Target, Ragulator complex protein LAMTOR5: MESALEEHLDETMKNPAVVGVLCTDQQGHTLGCRGSLTDDQGGVVSVLAQQAAALCKDPTDTPTVVLESDTGNVLVRRHGTITVAVHKIAS

Starting binder, a 122-residue nanobody (VHH): QVQLQESGGGLVQPGGSLRLSCAASGYTFDNSILNWVRQAPGEGREWVSGIYVPLHLRYYADSVKGRFTIARDNVKNTLYLLMDSLKSDDTAVYYCARVELTGGGHIDEIYWGQGTQVTVSS

Backbone model:
């Protein structure tokens, strides 16, 4: 019952369009995950978000990065020191 | 050494379309991200779209998702940006950029093209 992160992951998974969720720290270490996204994907998610921010020269802007896949989109967003990825199924 | 050359920019009316090309020469590494980045007059650079080469994973800034498509021709070693439904806010110099990664996934090198101007104006 301890982690607000675990509660947030569970709440995110209640949306029927969401099939996976993953949170990482600044180094890409997985802080938590559910469903279709697993802890070995934290590195890739973090790299893609970090690289996009590095090319902007303004890392305080928190754009949503959208990754296409065969099974839907993965939306990645930075929130301070945490990166959140949500896998939504194609409708 | 990697050299990048953009082309395909121009003047277009709102709602119009353009295709940008970025030809790469020299050796390229397979652990890389190929990108489009734009810079409007008087503003900082804005990342637009990229391809994570090892997984052929395409991704977009939210502001262009659904209007822009990134693509790669591996045979020609050419990166494309297909831009549809253009708006005045899309006016910028567009650059291709190649980000090379270490085995650990950290940025190793960044190579930039010279840019191509896109102007969306009525």
């Amino acid at each position: 019952m301890e982690s607000a992160l675990e509660e947030h992951l569970d709440e995110t998974m209640k949306n029927p369009a969401v099939v996976g969720v993953l949170c990482t720290d600044q180094q890409g270490h997985t802080l938590g995950c559910r469903g279709s996204l697993t802890d070995d994907q934290g590195g890739v998610v973090s790299v893609l978000a970090q690289q996009a921010a590095a090319l902007c020269k303004d890392p305080t802007d928190t754009p949503t990065v959208v990754l296409e896949s065969d099974t839907g989109n993965v939306l990645v967003r930075r929130h301070g020191t945490i990166t959140v990825a949500v896998h939504k199924i194609a409708s | 050494q990697v050299q990048l050359q953009e082309s395909g920019g121009g003047l277009v009316q709102p709602g119009g379309s353009l295709r940008l090309s970025c030809a790469a020469s020299g050796y390229t590494f397979d652990n890389s991200i190929l990108n489009w980045v734009r810079q409007a007059p008087g503003e900082g650079r804005e990342w637009v779209s990229g391809i994570y080469v090892p997984l052929h994973l395409r991704y977009y800034a939210d502001s262009v998702k659904g209007r822009f498509t990134i693509a790669r021709d591996n045979v020609k070693n050419t990166l494309y940006l297909l831009m549809d439904s253009l708006k005045s806010d899309d006016t910028a110099v567009y650059y291709c950029a190649r980000v090379e990664l270490t085995g650990g996934g950290h940025i190793d090198e960044i190579y930039w093209g010279q840019g191509t101007q896109v102007t969306v104006s009525s």

Residues are numbered sequentially along each chain, not by an antibody scheme. The site on the target comprised a helical face (V44, V47, L48, Q51, A52 and L55) and a neighbouring strand (V65 to E68). The starting binder covered this largely hydrophobic surface with both its CDR loops and its framework. Its N35 and Y59 hydrogen-bonded to target Q51, and its Y60 paired backbone to backbone with target V66. All structures and binding outcomes described here were predicted by computation, and none was measured experimentally.

L57K+G105A yielded a binder predicted to grip the target far less firmly than the starting design. Binder L57 in CDR2 had rested against target L67, while G105 in CDR3 had only grazed target V47. The variant could not be placed reliably on the target. A charged lysine may have suited the hydrophobic contact poorly, but its effect could not be separated from the loss of a flexible glycine.

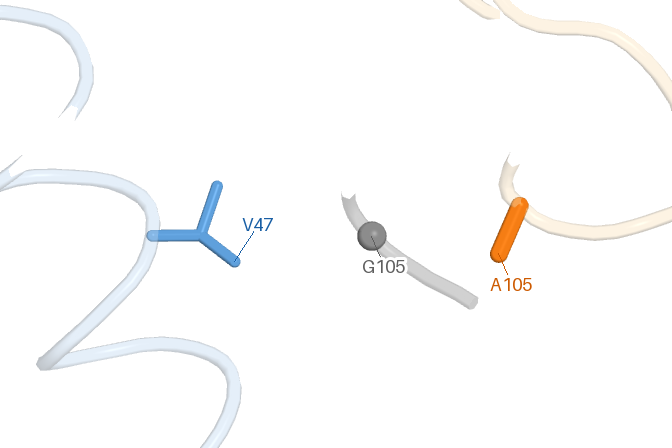
G105A near target V47, overlaid on the earlier pose, with the old residue in gray, the new in orange and the target in blue. Throughout, dashed lines are the polar contacts of just the one model drawn; only those that persist from model to model count as bonds in the text.

For N35L+L57D, the computed verdict was much worse binding. N35 in CDR1 had hydrogen-bonded to target Q51 and touched target L55. Leucine cannot make that side-chain bond, and aspartate at binder position 57 would bring a charge beside target L67. Either might explain why no dependable complex emerged.

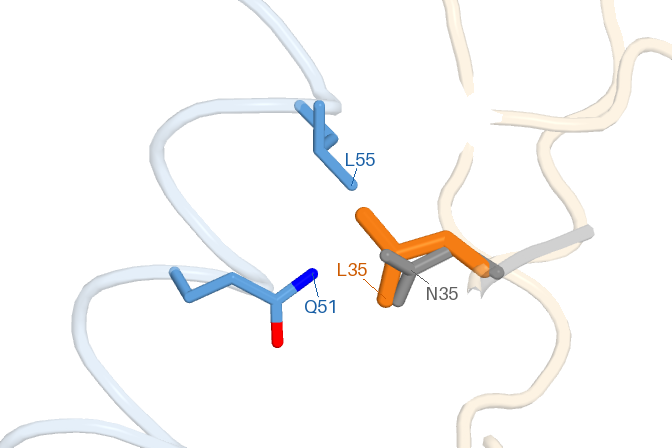
N35L with target Q51 and L55, overlaid on the earlier pose.

All told, the L57F+V99D design was predicted to bind far more weakly than the start. V99 in CDR3 had lain against target Q51 and L55, where an aspartate would probably be costly to bury. Phenylalanine kept binder position 57 hydrophobic but added bulk near target L67. The new contacts were too uncertain to distinguish these explanations.

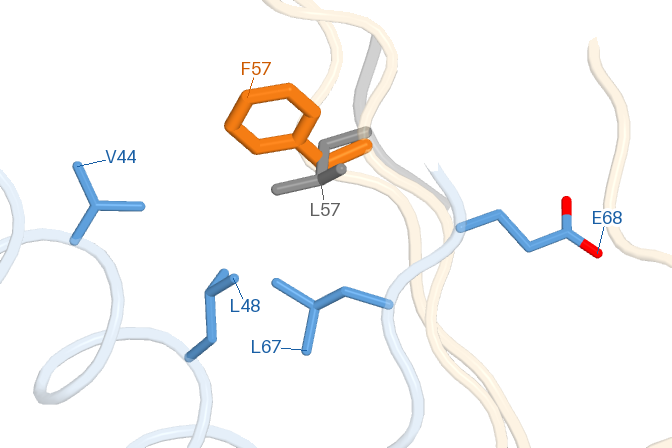
L57F with target V44, L48, L67 and E68, overlaid on the earlier pose.

With P54R+L57I in place, the binder was predicted to outbind the starting design. Neither proline nor arginine at CDR2 position 54 made a lasting target contact, whereas I57 kept the contact with target L67 and also reached L48. A better fit of the branched isoleucine between helix and strand was plausible, although the mutations were not tested apart. Both were carried forward.

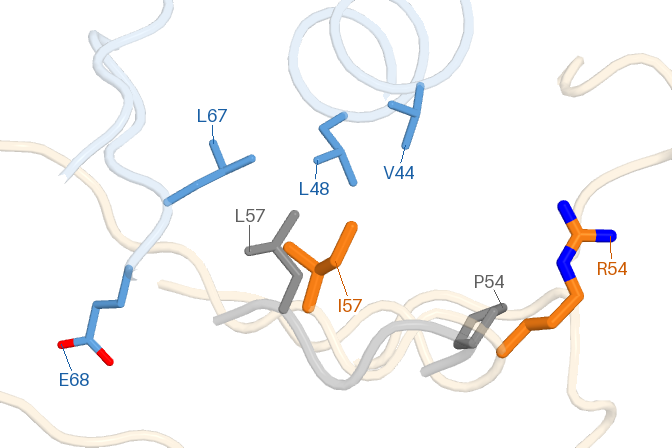
L57I and P54R with target V44, L48, L67 and E68.

Applied to this new binder, Y52L+V99A was predicted to be highly detrimental. Y52 in CDR2 had contacted target L48, and V99 had contacted target L55. Both replacements were smaller and may have left these leucines poorly covered, though the model offered no trustworthy arrangement to confirm this.

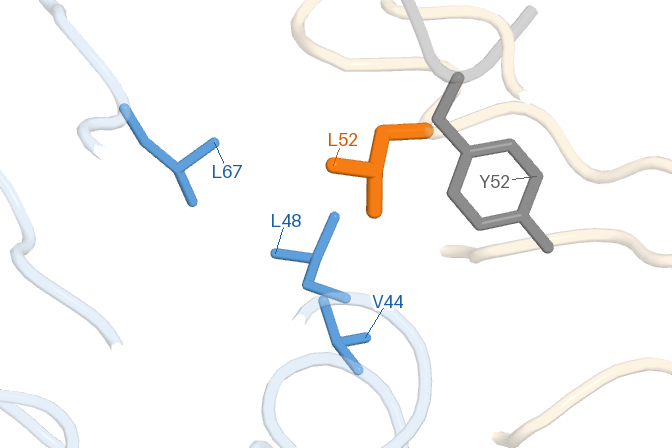
Y52L with target V44, L48 and L67.

In the modelled complex, N35Y+I107Y bound far less favorably than the best design so far. Binder N35 had hydrogen-bonded to target Q51, and I107 in CDR3 had leaned on the same residue. The variant's position was unresolved, but two added aromatic rings could have crowded that glutamine.

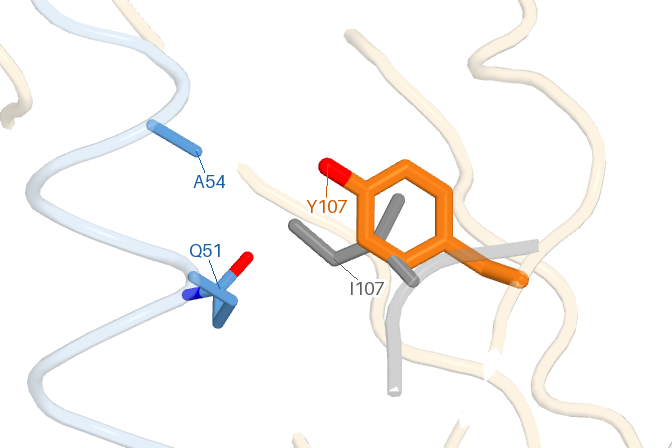
I107Y with target Q51 and A54, overlaid on the earlier pose.

R58Y+I107P gave a binder expected to hold the target much less firmly than the best design so far. R58 in CDR2 had only brushed target V66, L67 and E68. Proline at binder position 107 might have distorted CDR3 and removed its contact with target Q51, but without a credible docked structure the tyrosine could not be excluded as a cause.

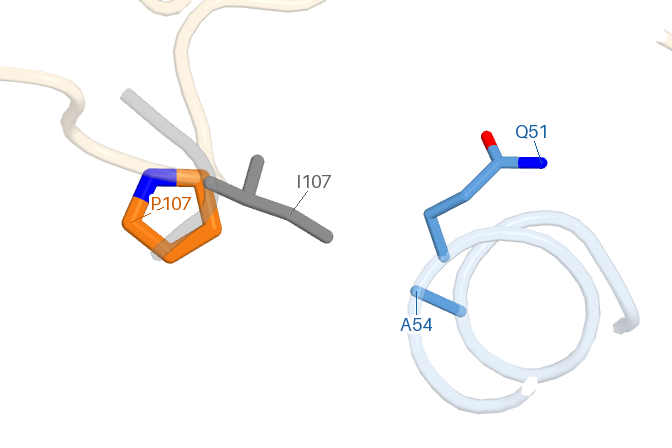
I107P with target Q51 and A54, overlaid on the earlier pose.

For L55F+R58K in the binder's CDR2, the computed verdict was roughly unchanged binding. F55 touched target V44 as the leucine had, and K58 made a backbone-to-backbone hydrogen bond with target E68 in place of the arginine's glancing contacts. The larger ring and the added bond together brought no evident gain, and the pair was not kept.

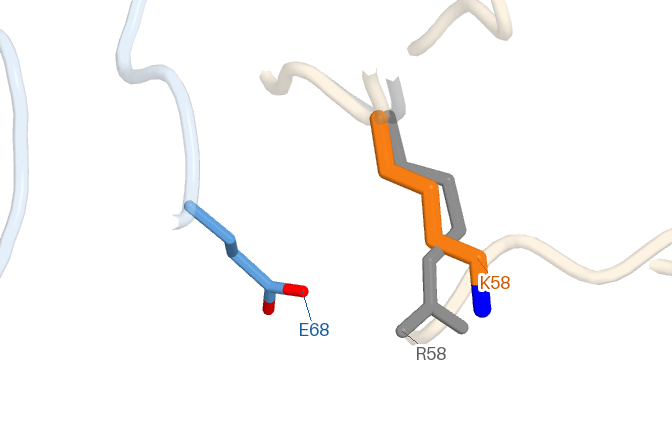
R58K with target E68.

Overall, the I33L+N35L design was predicted to bind far more weakly than the best design so far. Both CDR1 residues had engaged target Q51, I33 through packing and N35 through a hydrogen bond. The mutations reshaped one partner and removed the polar group of the other, which may explain why the variant found no well-defined binding mode.

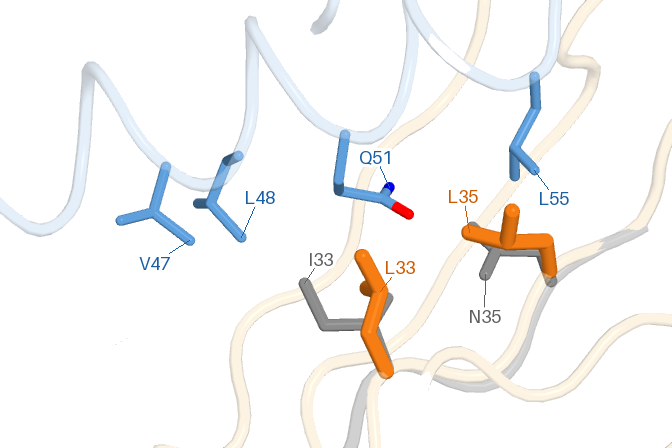
I33L and N35L with target V47, L48, Q51 and L55, overlaid on the earlier pose.

With N35L+Y59I in place, the binder was predicted to fall far short of the best design so far. Y59 in CDR2 had contacted target L48, V65 and L67 and hydrogen-bonded to both Q51 and the L48 backbone. The pair thus removed two hydrogen-bonding partners of target Q51 at once. No reliable complex resulted, and this design alone could not show which loss mattered.

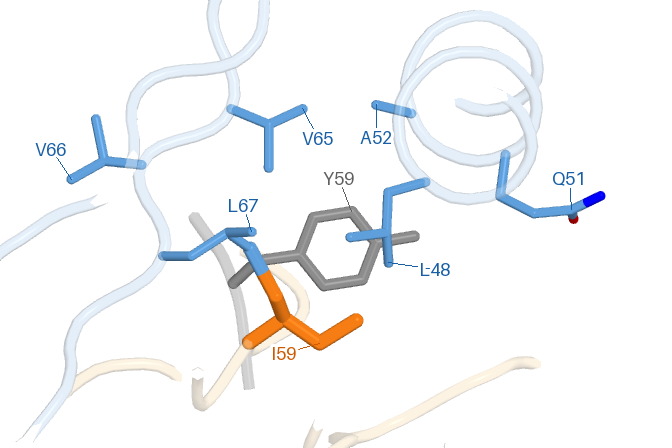
Y59I with target L48, Q51, A52, V65, V66 and L67.

Applied alone, Y59I was predicted to be beneficial for binding. Isoleucine gave up the tyrosine's hydrogen bonds but retained target L48, V65 and L67 and added V66. Elsewhere, binder R45 regained a hydrogen bond to the backbone of target L55, and binder L101 regained contact with target V47. A compact hydrophobic residue may have let the interface settle more closely. Y59I was carried forward, and the contrast with the preceding design identified N35L as the damaging mutation there.

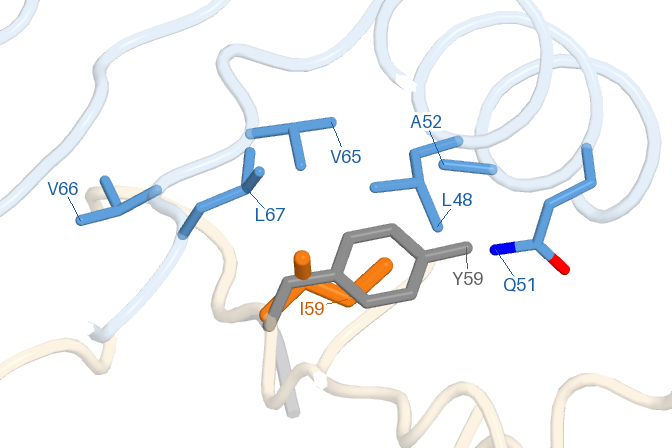
Y59I as a single mutation, with target L48, Q51, A52, V65, V66 and L67.

In the computed complex, R58V+G105E bound much less favorably than the best design so far, in which R58 now formed a salt bridge with target E68. Valine removed that charge pairing, while glutamate at binder position 105 introduced bulk and charge near hydrophobic target V47. The resulting geometry was uncertain. Both designs that replaced G105 had fared badly, though each carried a second mutation.

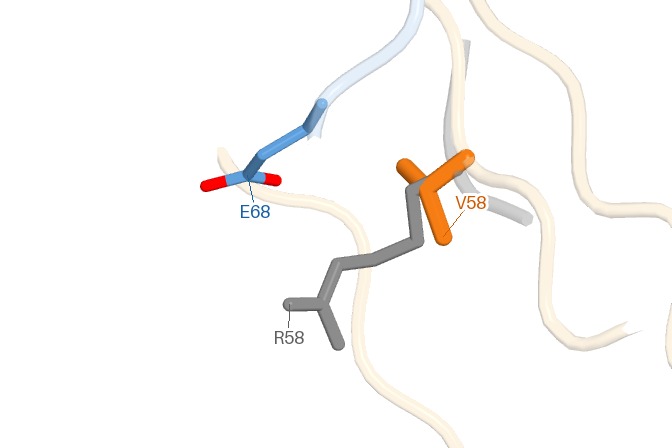
R58V with target E68, overlaid on the earlier pose.

I59M+I107L yielded a binder predicted to grip the target about as firmly as the best design so far. M59 retained target L48, V65 and L67 but not V66, and L107 preserved the contact with target Q51. Binder I57 picked up target L48 again, while binder W47 lost target P63. These conservative hydrophobic exchanges appeared tolerated but were not adopted.

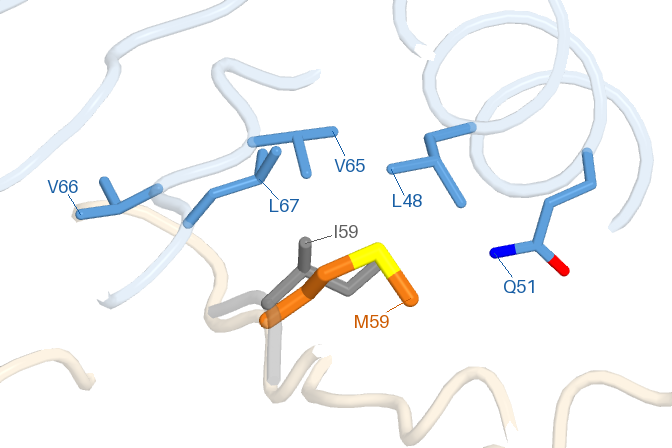
I59M with target L48, Q51, V65, V66 and L67.

For R58W+I59M, the predicted verdict was essentially steady binding. W58 exchanged the salt bridge to target E68 for a backbone hydrogen bond with that residue, and M59 again lacked the contact with target V66. Binder I57 gained target L48, and binder Y52 lost a contact with target V44. The salt bridge therefore seemed replaceable, but the best design so far stayed unchanged.

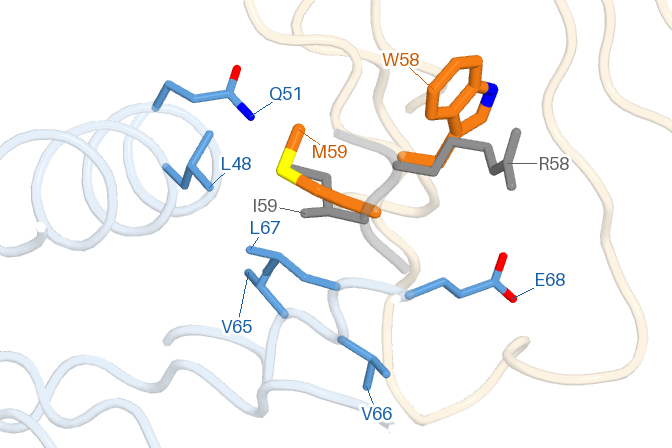
I59M and R58W with target L48, Q51, V65, V66, L67 and E68.

All told, the I33D design was predicted to bind far more weakly. Binder I33 had sat against target Q51, and with aspartate there the model could not settle on a complex. This single mutation suggested that position 33 needed nonpolar bulk, or could not accept a negative charge, even though its partner was polar.

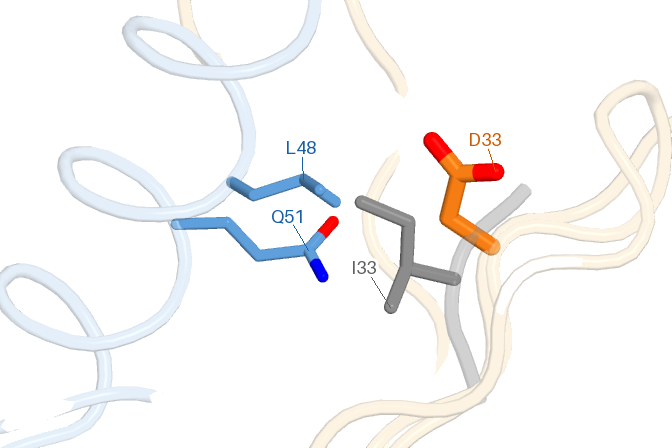
I33D with target L48 and Q51.

With I33T+A97Y in place, the binder was expected to underperform the best design so far by a wide margin. Threonine offered target Q51 less nonpolar surface than isoleucine had. A97, at the base of CDR3, had just reached target L55, and a tyrosine might not have fitted among the binder residues already around that leucine. The variant's own contacts could not be established.

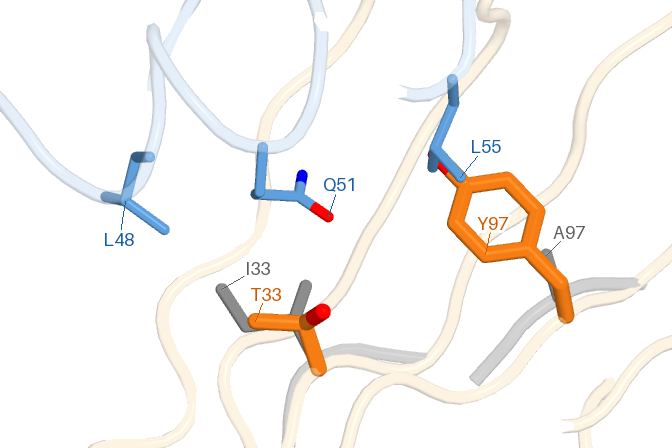
I33T and A97Y with target L48, Q51 and L55, overlaid on the earlier pose.

Applied to the best design so far, R58N+H106Q was predicted to improve binding. N58 lost the salt bridge to target E68 and only skimmed target V66, L67 and E68. Neither histidine nor glutamine at CDR3 position 106 made a persistent contact, and binder Y52 lost target V44. The contacts did not explain the gain. Both mutations were carried forward.

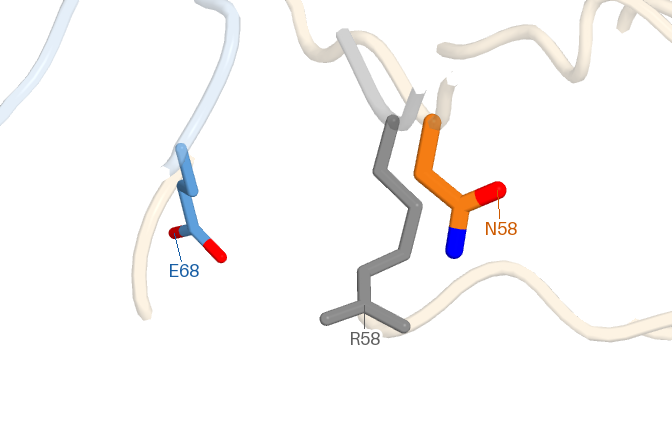
R58N with target E68.

In the modelled complex, the binder carrying L55R+V99W bound far less favorably than the best design so far. Binder L55 had covered target V44, and binder V99 had met target L55. Arginine would put a charge at the first hydrophobic contact and tryptophan could overfill the second, although no convincing placement was available to check either idea.

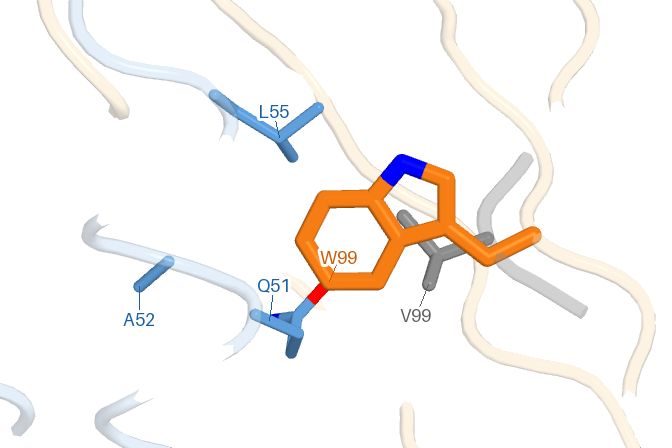
V99W with target Q51, A52 and L55, overlaid on the earlier pose.

The best design overall carried P54R+L57I+R58N+Y59I+H106Q. It was predicted to bind far better than the start, and its interface was modelled with confidence.

Final binder: QVQLQESGGGLVQPGGSLRLSCAASGYTFDNSILNWVRQAPGEGREWVSGIYVRLHINIYADSVKGRFTIARDNVKNTLYLLMDSLKSDDTAVYYCARVELTGGGQIDEIYWGQGTQVTVSS

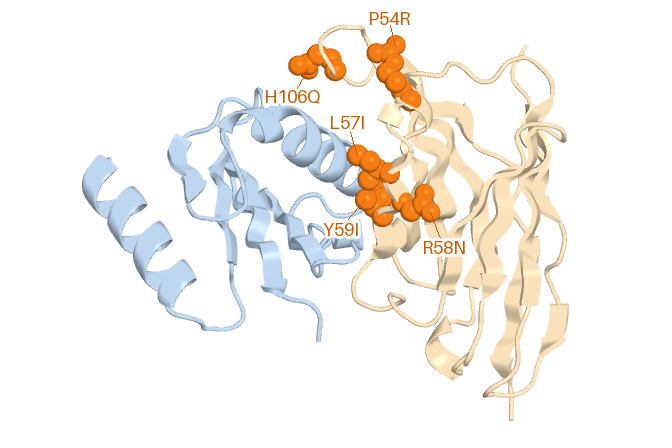
The whole final complex, with the target in pale blue, the binder in pale orange and the side chains that differ from the start as orange spheres.

The predictions favored a binder that enclosed target L55 with N35, V37, A97, V99, I110 and W112, and that met target Q51 with a hydrogen bond from N35 and aliphatic side chains at positions 33 and 107. They also favored hydrophobic CDR2 residues across the helix and strand, with binder Y52 on target L48, binder L55 on target V44, I57 on target L67, and I59 on target L48, V65 and L67. Isoleucine was preferred to tyrosine at position 59 despite the lost hydrogen bonds. The framework, left unmutated, supplied W47 against target A52, P63 and V65, and hydrogen bonds from R45 and Y60 to the target backbone. Binder position 58 accepted varied side chains and did not need a salt bridge.

The clearest mutations to avoid were N35L and I33D. On the weaker evidence of paired mutations, the predictions also disfavored charge at binder positions 55, 57 and 99, a smaller residue at 52, a much smaller or larger one at 99, tyrosine at 35, 97 or 107, proline at 107, and replacement of G105.